The starting design is a 63-residue minibinder whose two helices, joined by a loop, lie against urease subunit gamma from Nitrososphaerota.

Target sequence: MIYIKITVKGEPDTSPFTKIHQYSTKTDEEIFINSAIMIKDRLNRNLKININEAITIYSEFIVSELRKGRPIEQIQKNAACILRPEQVMIGVPETLRTISFEVTLDDESMNLIVLNTPIQISDYILKST

Starting design: NAELRRLIAKLRAYLVEAPQTVDRIKADPELSRHEQAIMLNQVARLVRRAERRIREFQAELAQ

A model of the two together, with the target as the first chain:
Amino acid sequence: MIYIKITVKGEPDTSPFTKIHQYSTKTDEEIFINSAIMIKDRLNRNLKININEAITIYSEFIVSELRKGRPIEQIQKNAACILRPEQVMIGVPETLRTISFEVTLDDESMNLIVLNTPIQISDYILKST
Amino acid sequence: NAELRRLIAKLRAYLVEAPQTVDRIKADPELSRHEQAIMLNQVARLVRRAERRIREFQAELAQ
Repeated sequence: MIYIKITVKGEPDTSPFTKIHQYSTKTDEEIFINSAIMIKDRLNRNLKININEAITIYSEFIVSELRKGRPIEQIQKNAACILRPEQVMIGVPETLRTISFEVTLDDESMNLIVLNTPIQISDYILKST
Repeated sequence: NAELRRLIAKLRAYLVEAPQTVDRIKADPELSRHEQAIMLNQVARLVRRAERRIREFQAELAQ
């Protein structure tokens, strides 16, 4: 069983919004993992992904790392390396300025993972002149 | 200056992509109406910023 509560806050400071994903059965978990595989294939083909696809990539990365017993601090550090701004659609980096993941696996205690600026914001229009 | 023209070209490509992004946000069944509004407002801000930067760079080229 996988339960994920995702809270997103964008730049400039916008009202946060929350999504809840629950994968209760083994079949649900397989669908989640396969979705991440399909999105990784899109990235390997140099196709840009949307906000929901980006959230799925981070979510699957976090679940995988938690199952390996990785410390939270290391998960947050490594997550900042998995998506580049050219891999996502316009507005995705700015909307995902801060993401918190409240992850519960198999009746275990909740794990809180917070990502700050996981996708670099300035590549498209805000580079120094 | 070749660098200014290169930056303008990058910003114009960004503006070409923006309408496609708007269409995908409007069509996304996994976005609530509230989430859609947040994303659309974000894209609109970024478009206005890109348009402003193009005008600034064009003015520098005209000097």

All structures and outcomes described here are computed predictions, not laboratory measurements.

On binder helix 1, Y14, E17 and T21 gather around target I90, with E17 also forming a salt bridge to target K48. Binder L11 and Y14 reach target I125 and Y124, respectively, and the loop hydrogen-bonds to target N52 and K19. On helix 2, E35 and I38 rest against target F17, M39 meets target I51 and T95, and Q42 and L46 lie against target E94. This design is the first baseline.

## Variant 1: R45D and A50L

Carrying R45D and A50L, the binder is predicted to bind far less well than the baseline. Both sites are on helix 2, where R45 lies against target P12 and A50 has no stable partner. The variant cannot be placed reliably, so the charge reversal and the added bulk both remain possible causes. Neither is kept.

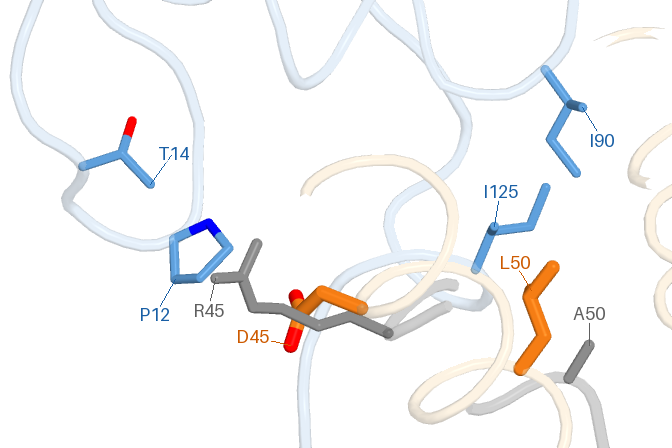
R45D and A50L near target P12, T14, I90 and I125, with old side chains in gray, new ones in orange and target residues in blue. These views use one predicted model apiece and draw its polar contacts as dashes; a bond that most other predictions lack is treated as absent in the text.

## Variant 2: H34Q and F57L

The H34Q/F57L variant looks, in prediction, like a better binder than the baseline. On helix 2, both histidine and glutamine at position 34 only graze target P16 and F17, and neither residue at 57 engages the target steadily. Binder Y14 loses its contact with target Y124. The contacts do not explain the gain, but both mutations are carried forward.

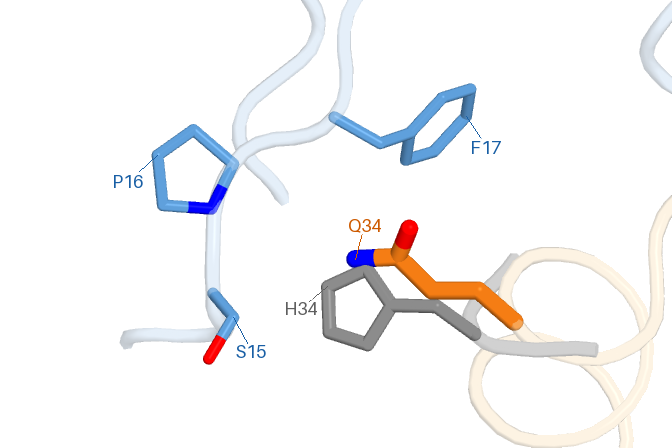
H34Q beside target S15, P16 and F17.

## Variant 3: I25Y

With I25Y included, the binder is expected to outbind the baseline. I25, on helix 1, has no lasting contact, whereas tyrosine lies against target M89 and hydrogen-bonds to the backbone of target I90. Its long, hydroxyl-tipped ring probably suits a loop offering both nonpolar surface and backbone partners. Binder Q42 also gains a hydrogen bond to target T95, and binder R24 no longer sits near the like charge of target R42. Y25 joins the baseline.

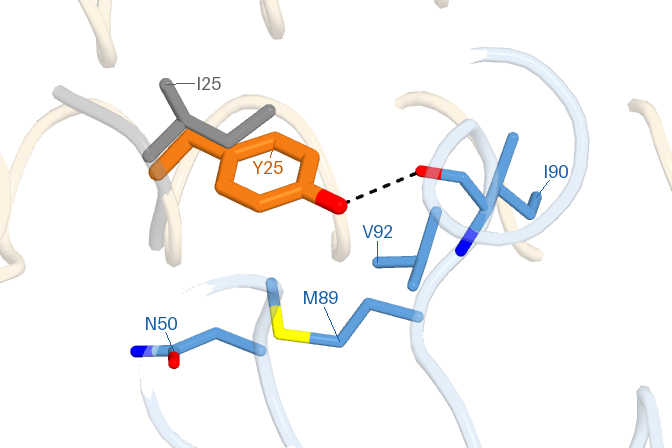
I25Y with target N50, M89, I90 and V92.

## Variant 4: R24P and D28E

The R24P/D28E variant is predicted to bind far less tightly than the baseline. Binder R24 normally contacts target M89 and hydrogen-bonds to the backbone of target K48, while loop residue D28 bonds to target N50. No dependable pose emerges for the variant. Proline may distort helix 1, although the longer acid could also contribute. Both are discarded.

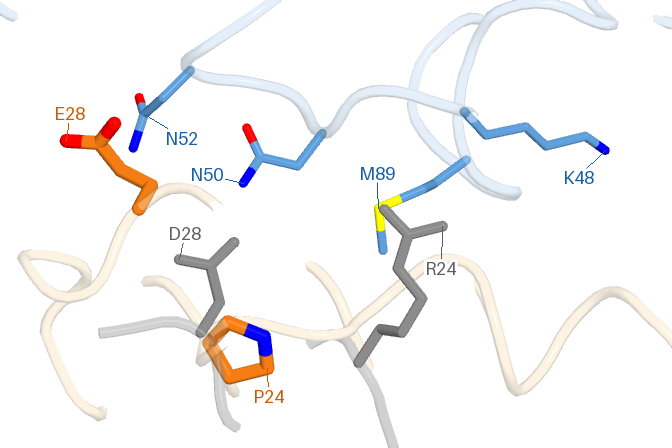
R24P and D28E, with the variant laid onto the earlier design's pose, near target K48, N50, N52 and M89.

## Variant 5: Y25L and R53E

Carrying Y25L and R53E, the binder is greatly impaired in modelled binding relative to the baseline. Leucine loses the tyrosine's hold on target M89 and I90. On helix 2, R53's hydrogen bond to the backbone of target K127 gives way to a glancing contact with target L126. Binder T21 also parts from target I90. Either mutation could be responsible, and the baseline stands.

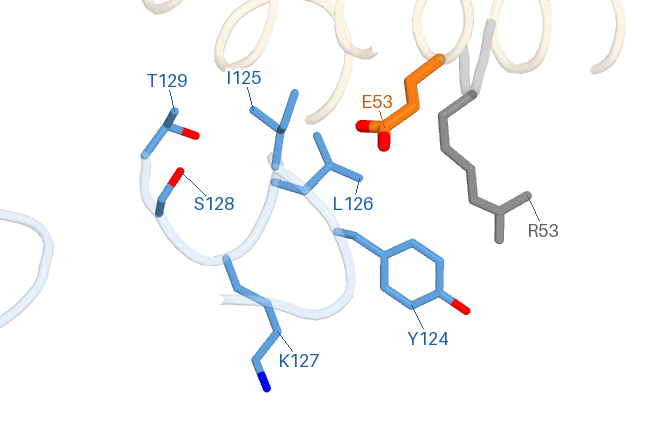
R53E beside the target stretch from Y124 to T129.

## Variant 6: L31K and I38F

The L31K/I38F variant is modelled as a far worse binder than the baseline. Binder loop residue L31 only brushes target I51 and N52, while I38 on helix 2 rests against target F17. The variant's placement is uncertain, so crowding by the new ring and a poorly tolerated lysine are only conjectures. Neither mutation is retained.

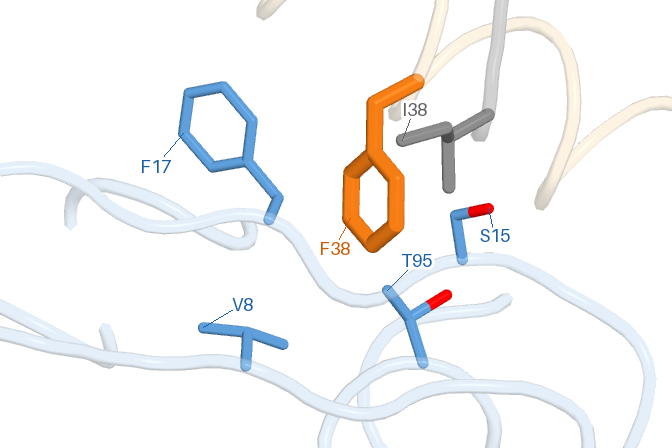
I38F with target V8, S15, F17 and T95.

## Variant 7: E17I

With E17I in place, the binder is expected to underperform the baseline. Isoleucine preserves this helix 1 position's contact with target I90 but gives up both the packing and the salt bridge with target K48. Elsewhere, binder R49 gains target L126 and binder L11 loses target Y124. The charge pair appears to be worth more than added hydrophobicity, and E17 stays.

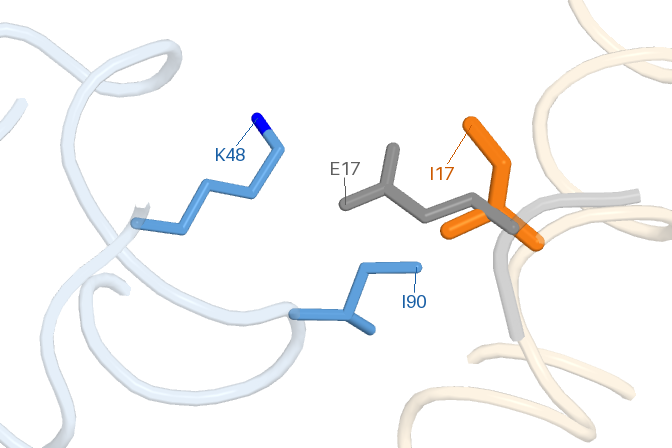
E17I beside target K48 and I90.

## Variant 8: Y14L

The Y14L variant is predicted to bind about as tightly as the baseline. On helix 1, tyrosine lies against target I90, Y124 and I125, whereas leucine only skims I90 and I125. Binder E30 also comes near the like charge of target E53. The aromatic ring seems dispensable despite its contacts, but with no gain the baseline keeps Y14.

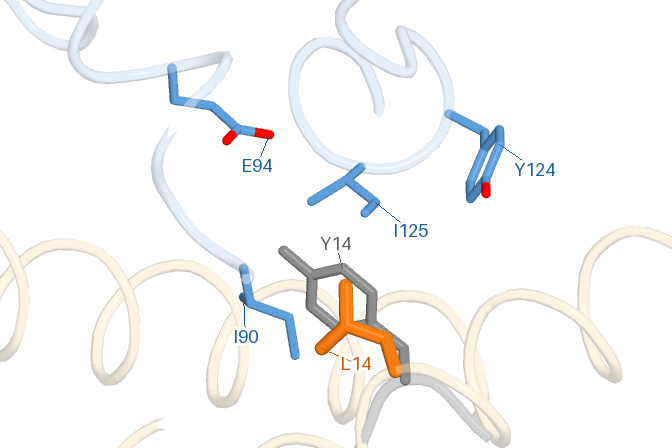
Y14L among target I90, E94, Y124 and I125.

## Variant 9: T21R and R53F

Carrying T21R and R53F, the binder falls far below the baseline in computed binding. T21 on helix 1 sits against target M89 and I90, and binder R53 hydrogen-bonds to the backbone of target K127. The variant has no well-defined pose. A long, charged arginine may fit poorly at the first site, and a phenyl ring cannot replace the hydrogen bond at the second. Both are dropped.

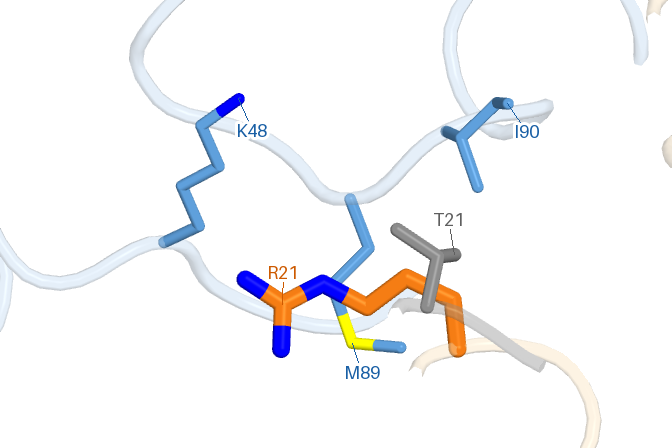
T21R near target K48, M89 and I90.

## Variant 10: Q34F and Q42M

The Q34F/Q42M variant is modelled as a better binder than the baseline. On helix 2, F34 settles against target F17, which glutamine hardly reaches. M42 gives up a hydrogen bond to target T95 but keeps target G91 and E94 and adds E11 and T14. Binder R49 gains a salt bridge to target E11, while binder E17 loses its packing with target K48. Broader nonpolar contact plausibly explains the gain, though neither mutation is tested alone. Both enter the baseline.

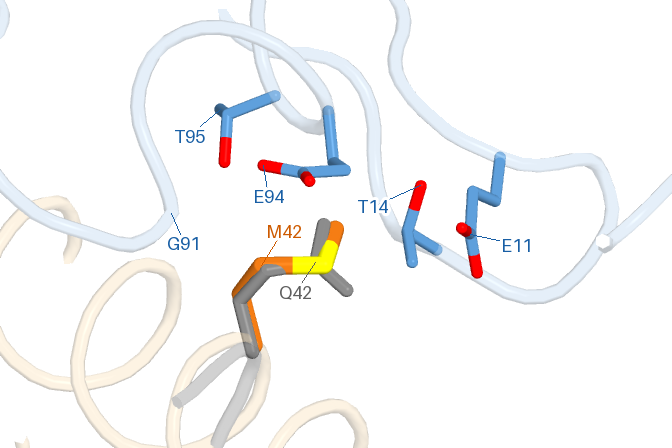
Q42M among target E11, T14, G91, E94 and T95.

## Variant 11: K10W and R53Y

With K10W and R53Y included, the binder is expected to track the baseline closely. On helix 1, tryptophan loses the lysine's contact with target Y124. Binder R53, by now only grazing that residue, becomes a tyrosine that rests on target I125 and hydrogen-bonds to its backbone. The effects may cancel, or both may be small. Neither mutation is adopted.

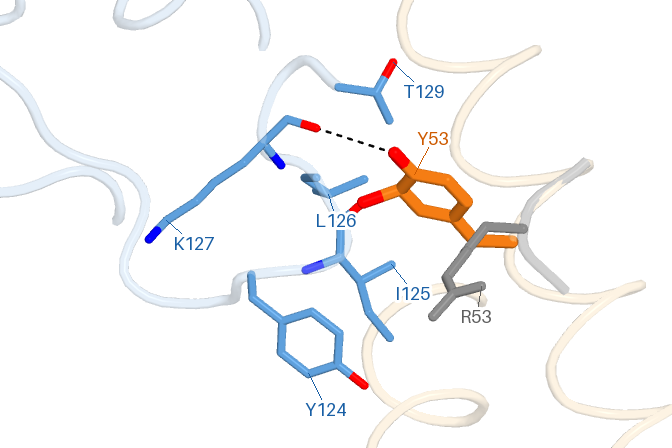
R53Y beside target Y124, I125, L126 and K127.

## Variant 12: T21I and F34Y

The T21I/F34Y variant is predicted to bind far less tightly than the baseline. Isoleucine still meets target M89 and I90, and tyrosine retains target F17 while adding a hydrogen bond to the backbone of target P16. These contacts do not account for so large a loss. The baseline keeps T21 and F34.

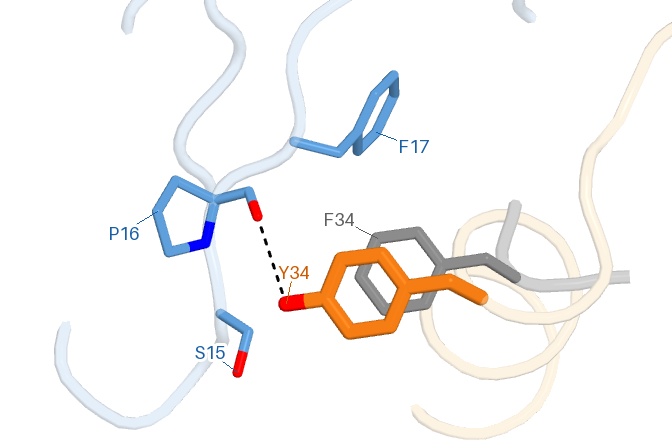
F34Y beside target S15, P16 and F17.

## Variant 13: Y25H and M39E

Carrying Y25H and M39E, the binder is severely impaired in predicted binding against the baseline. The shorter histidine only brushes target N50 and M89 and lacks the bond to the target I90 backbone. On helix 2, M39 nestles among target I51, G91, V92 and T95, whereas glutamate keeps only I51, bonding to its backbone. Charge in this largely nonpolar site is probably costly, even though binder R45 gains a salt bridge to target D13. Both mutations are rejected.

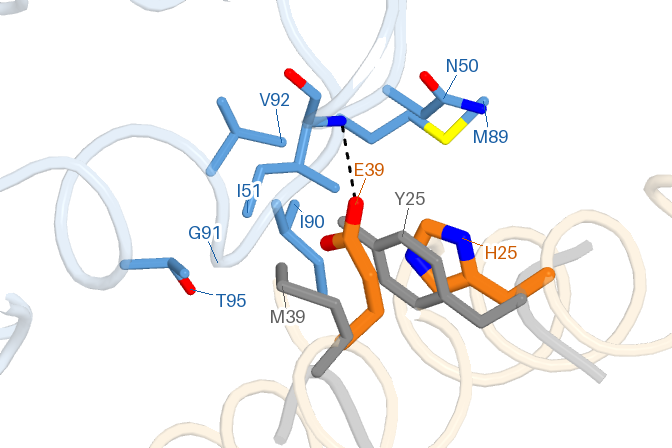
Y25H and M39E with target N50, I51, M89, I90, V92 and T95.

## Variant 14: K10Y and L11V

The K10Y/L11V variant looks, in prediction, neither better nor worse than the baseline. On helix 1, Y10 keeps target Y124 and adds packing and a hydrogen bond with target S122. The smaller V11 holds target I125 but loses Y124, whose backbone now bonds to binder R53. This patch seems to tolerate rearrangement, and the baseline is unchanged.

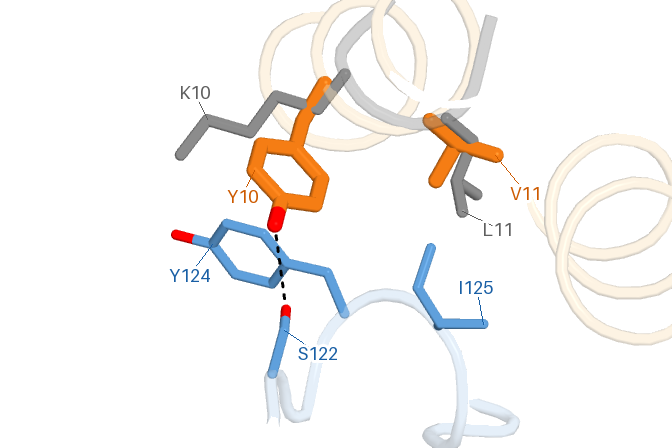
K10Y and L11V near target S122, Y124 and I125.

## Variant 15: Y14E

With Y14E present, the binder is expected to fall far short of the baseline. Glutamate contacts and hydrogen-bonds to target Y124 but abandons target I90 and I125. Binder L11 also loses target I125, while binder R45 gains a salt bridge to target D13. Since leucine is tolerated here on an earlier baseline, the likely problem is a charge beside two isoleucines rather than the missing ring. Y14 is retained.

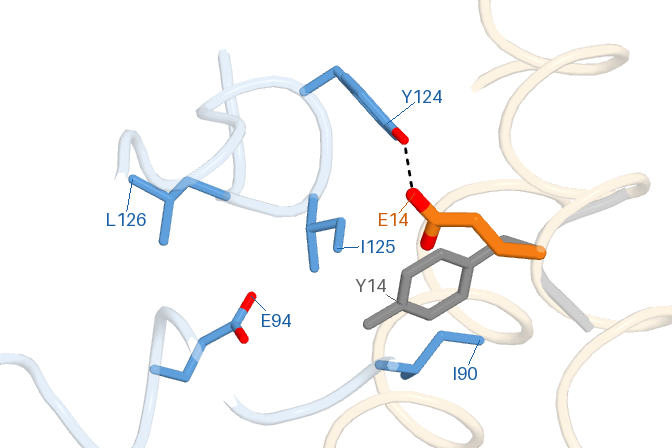
Y14E among target I90, E94, Y124 and I125.

## Variant 16: M42E and L46S

The M42E/L46S variant is computed to bind far more weakly than the baseline. Both original helix 2 residues lie against target E94, and M42 also meets target E11, T14 and G91. The variant cannot be positioned with confidence. A new acid may be repelled by the two target glutamates, while serine removes nonpolar surface. Neither is kept.

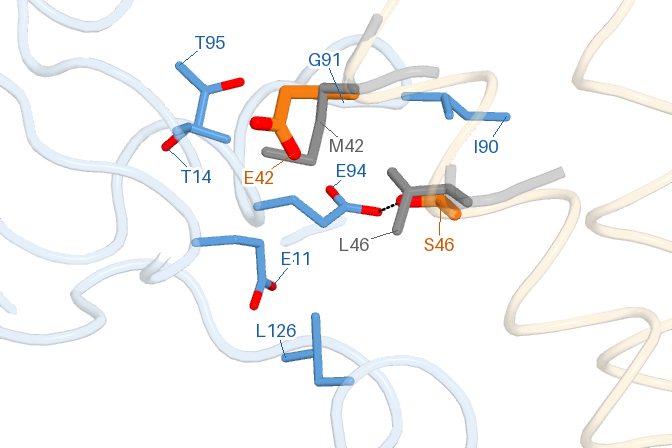
M42E and L46S near target E11, T14, G91 and E94.

## Variant 17: T21Q and I38K

Carrying T21Q and I38K, the binder is impaired in modelled binding relative to the baseline. Q21 retains target M89 and I90, K38 retains target F17, and they add hydrogen bonds to the target backbone at I90 and S15, respectively. The contacts alone do not explain the decline, although stripping water from these flexible polar groups may cost more than the bonds return. The baseline stands.

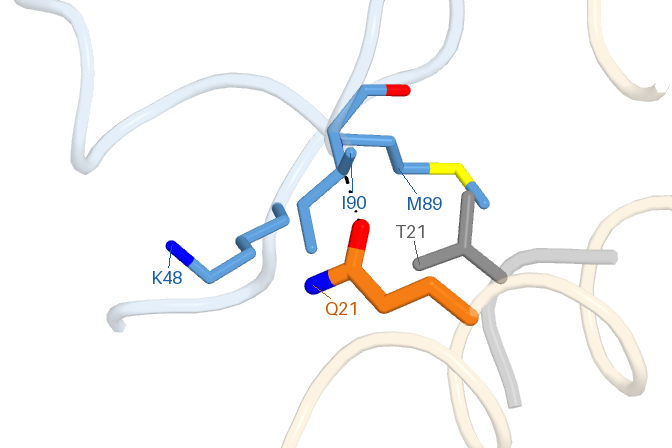
T21Q beside target K48, M89 and I90.

## Variant 18: Y25R and L46S

The Y25R/L46S variant is modelled as a far poorer binder than the baseline. Arginine reaches target M89 but misses the target I90 backbone, and serine exchanges packing against target E94 for a hydrogen bond. Binder R24 and E35 lose their hydrogen bonds to target K48 and N52, respectively. New contacts, including a salt bridge from binder R49 to target E94, apparently do not compensate. Both mutations are discarded.

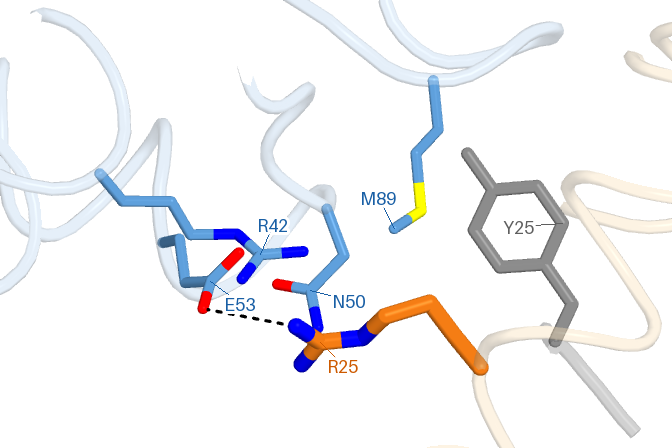
Y25R, with the old binder laid onto the new pose, near target R42, N50, E53 and M89.

## The resulting design

The best design is variant 10, which carries I25Y, H34F (by way of glutamine), Q42M and F57L. It is predicted to bind far better than the starting design, with a confidently modelled interface.

Final design: NAELRRLIAKLRAYLVEAPQTVDRYKADPELSRFEQAIMLNMVARLVRRAERRIRELQAELAQ

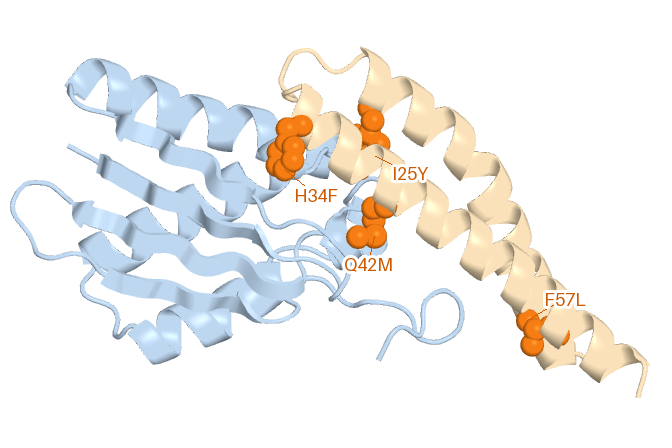
The final complex, with the target in pale blue, the binder in pale orange and side chains that differ from the start as orange spheres.

The predictions favor a binder that covers the target's M89–G91 loop from both helices. On helix 1, the clearest preferences are tyrosine at 25, reaching target M89 and the I90 backbone, glutamate at 17, pairing with target K48, and an uncharged, hydrophobic residue at 14. Small threonine is the safest choice at 21, although every replacement is tested alongside another mutation.

On helix 2, the favored arrangement is largely nonpolar, with F34 and I38 against target F17, M39 against target I51 and V92, and M42 and L46 along target E94. This evidence comes from paired mutations. Around that core, binder R24, D28 and E30 hydrogen-bond to target K48, N50 and N52, binder E35 pairs with target K19, and binder R45 and R49 pair with target E11. Binder positions 10, 11 and 53 accept some substitutions without a predicted gain.

The predictions argue against an acid at binder position 14 and, less directly, against acids at 39, 42 or 45, proline at 24, serine at 46 and replacing Y25. They also give little reason to trade nonpolar packing for an extra hydrogen bond.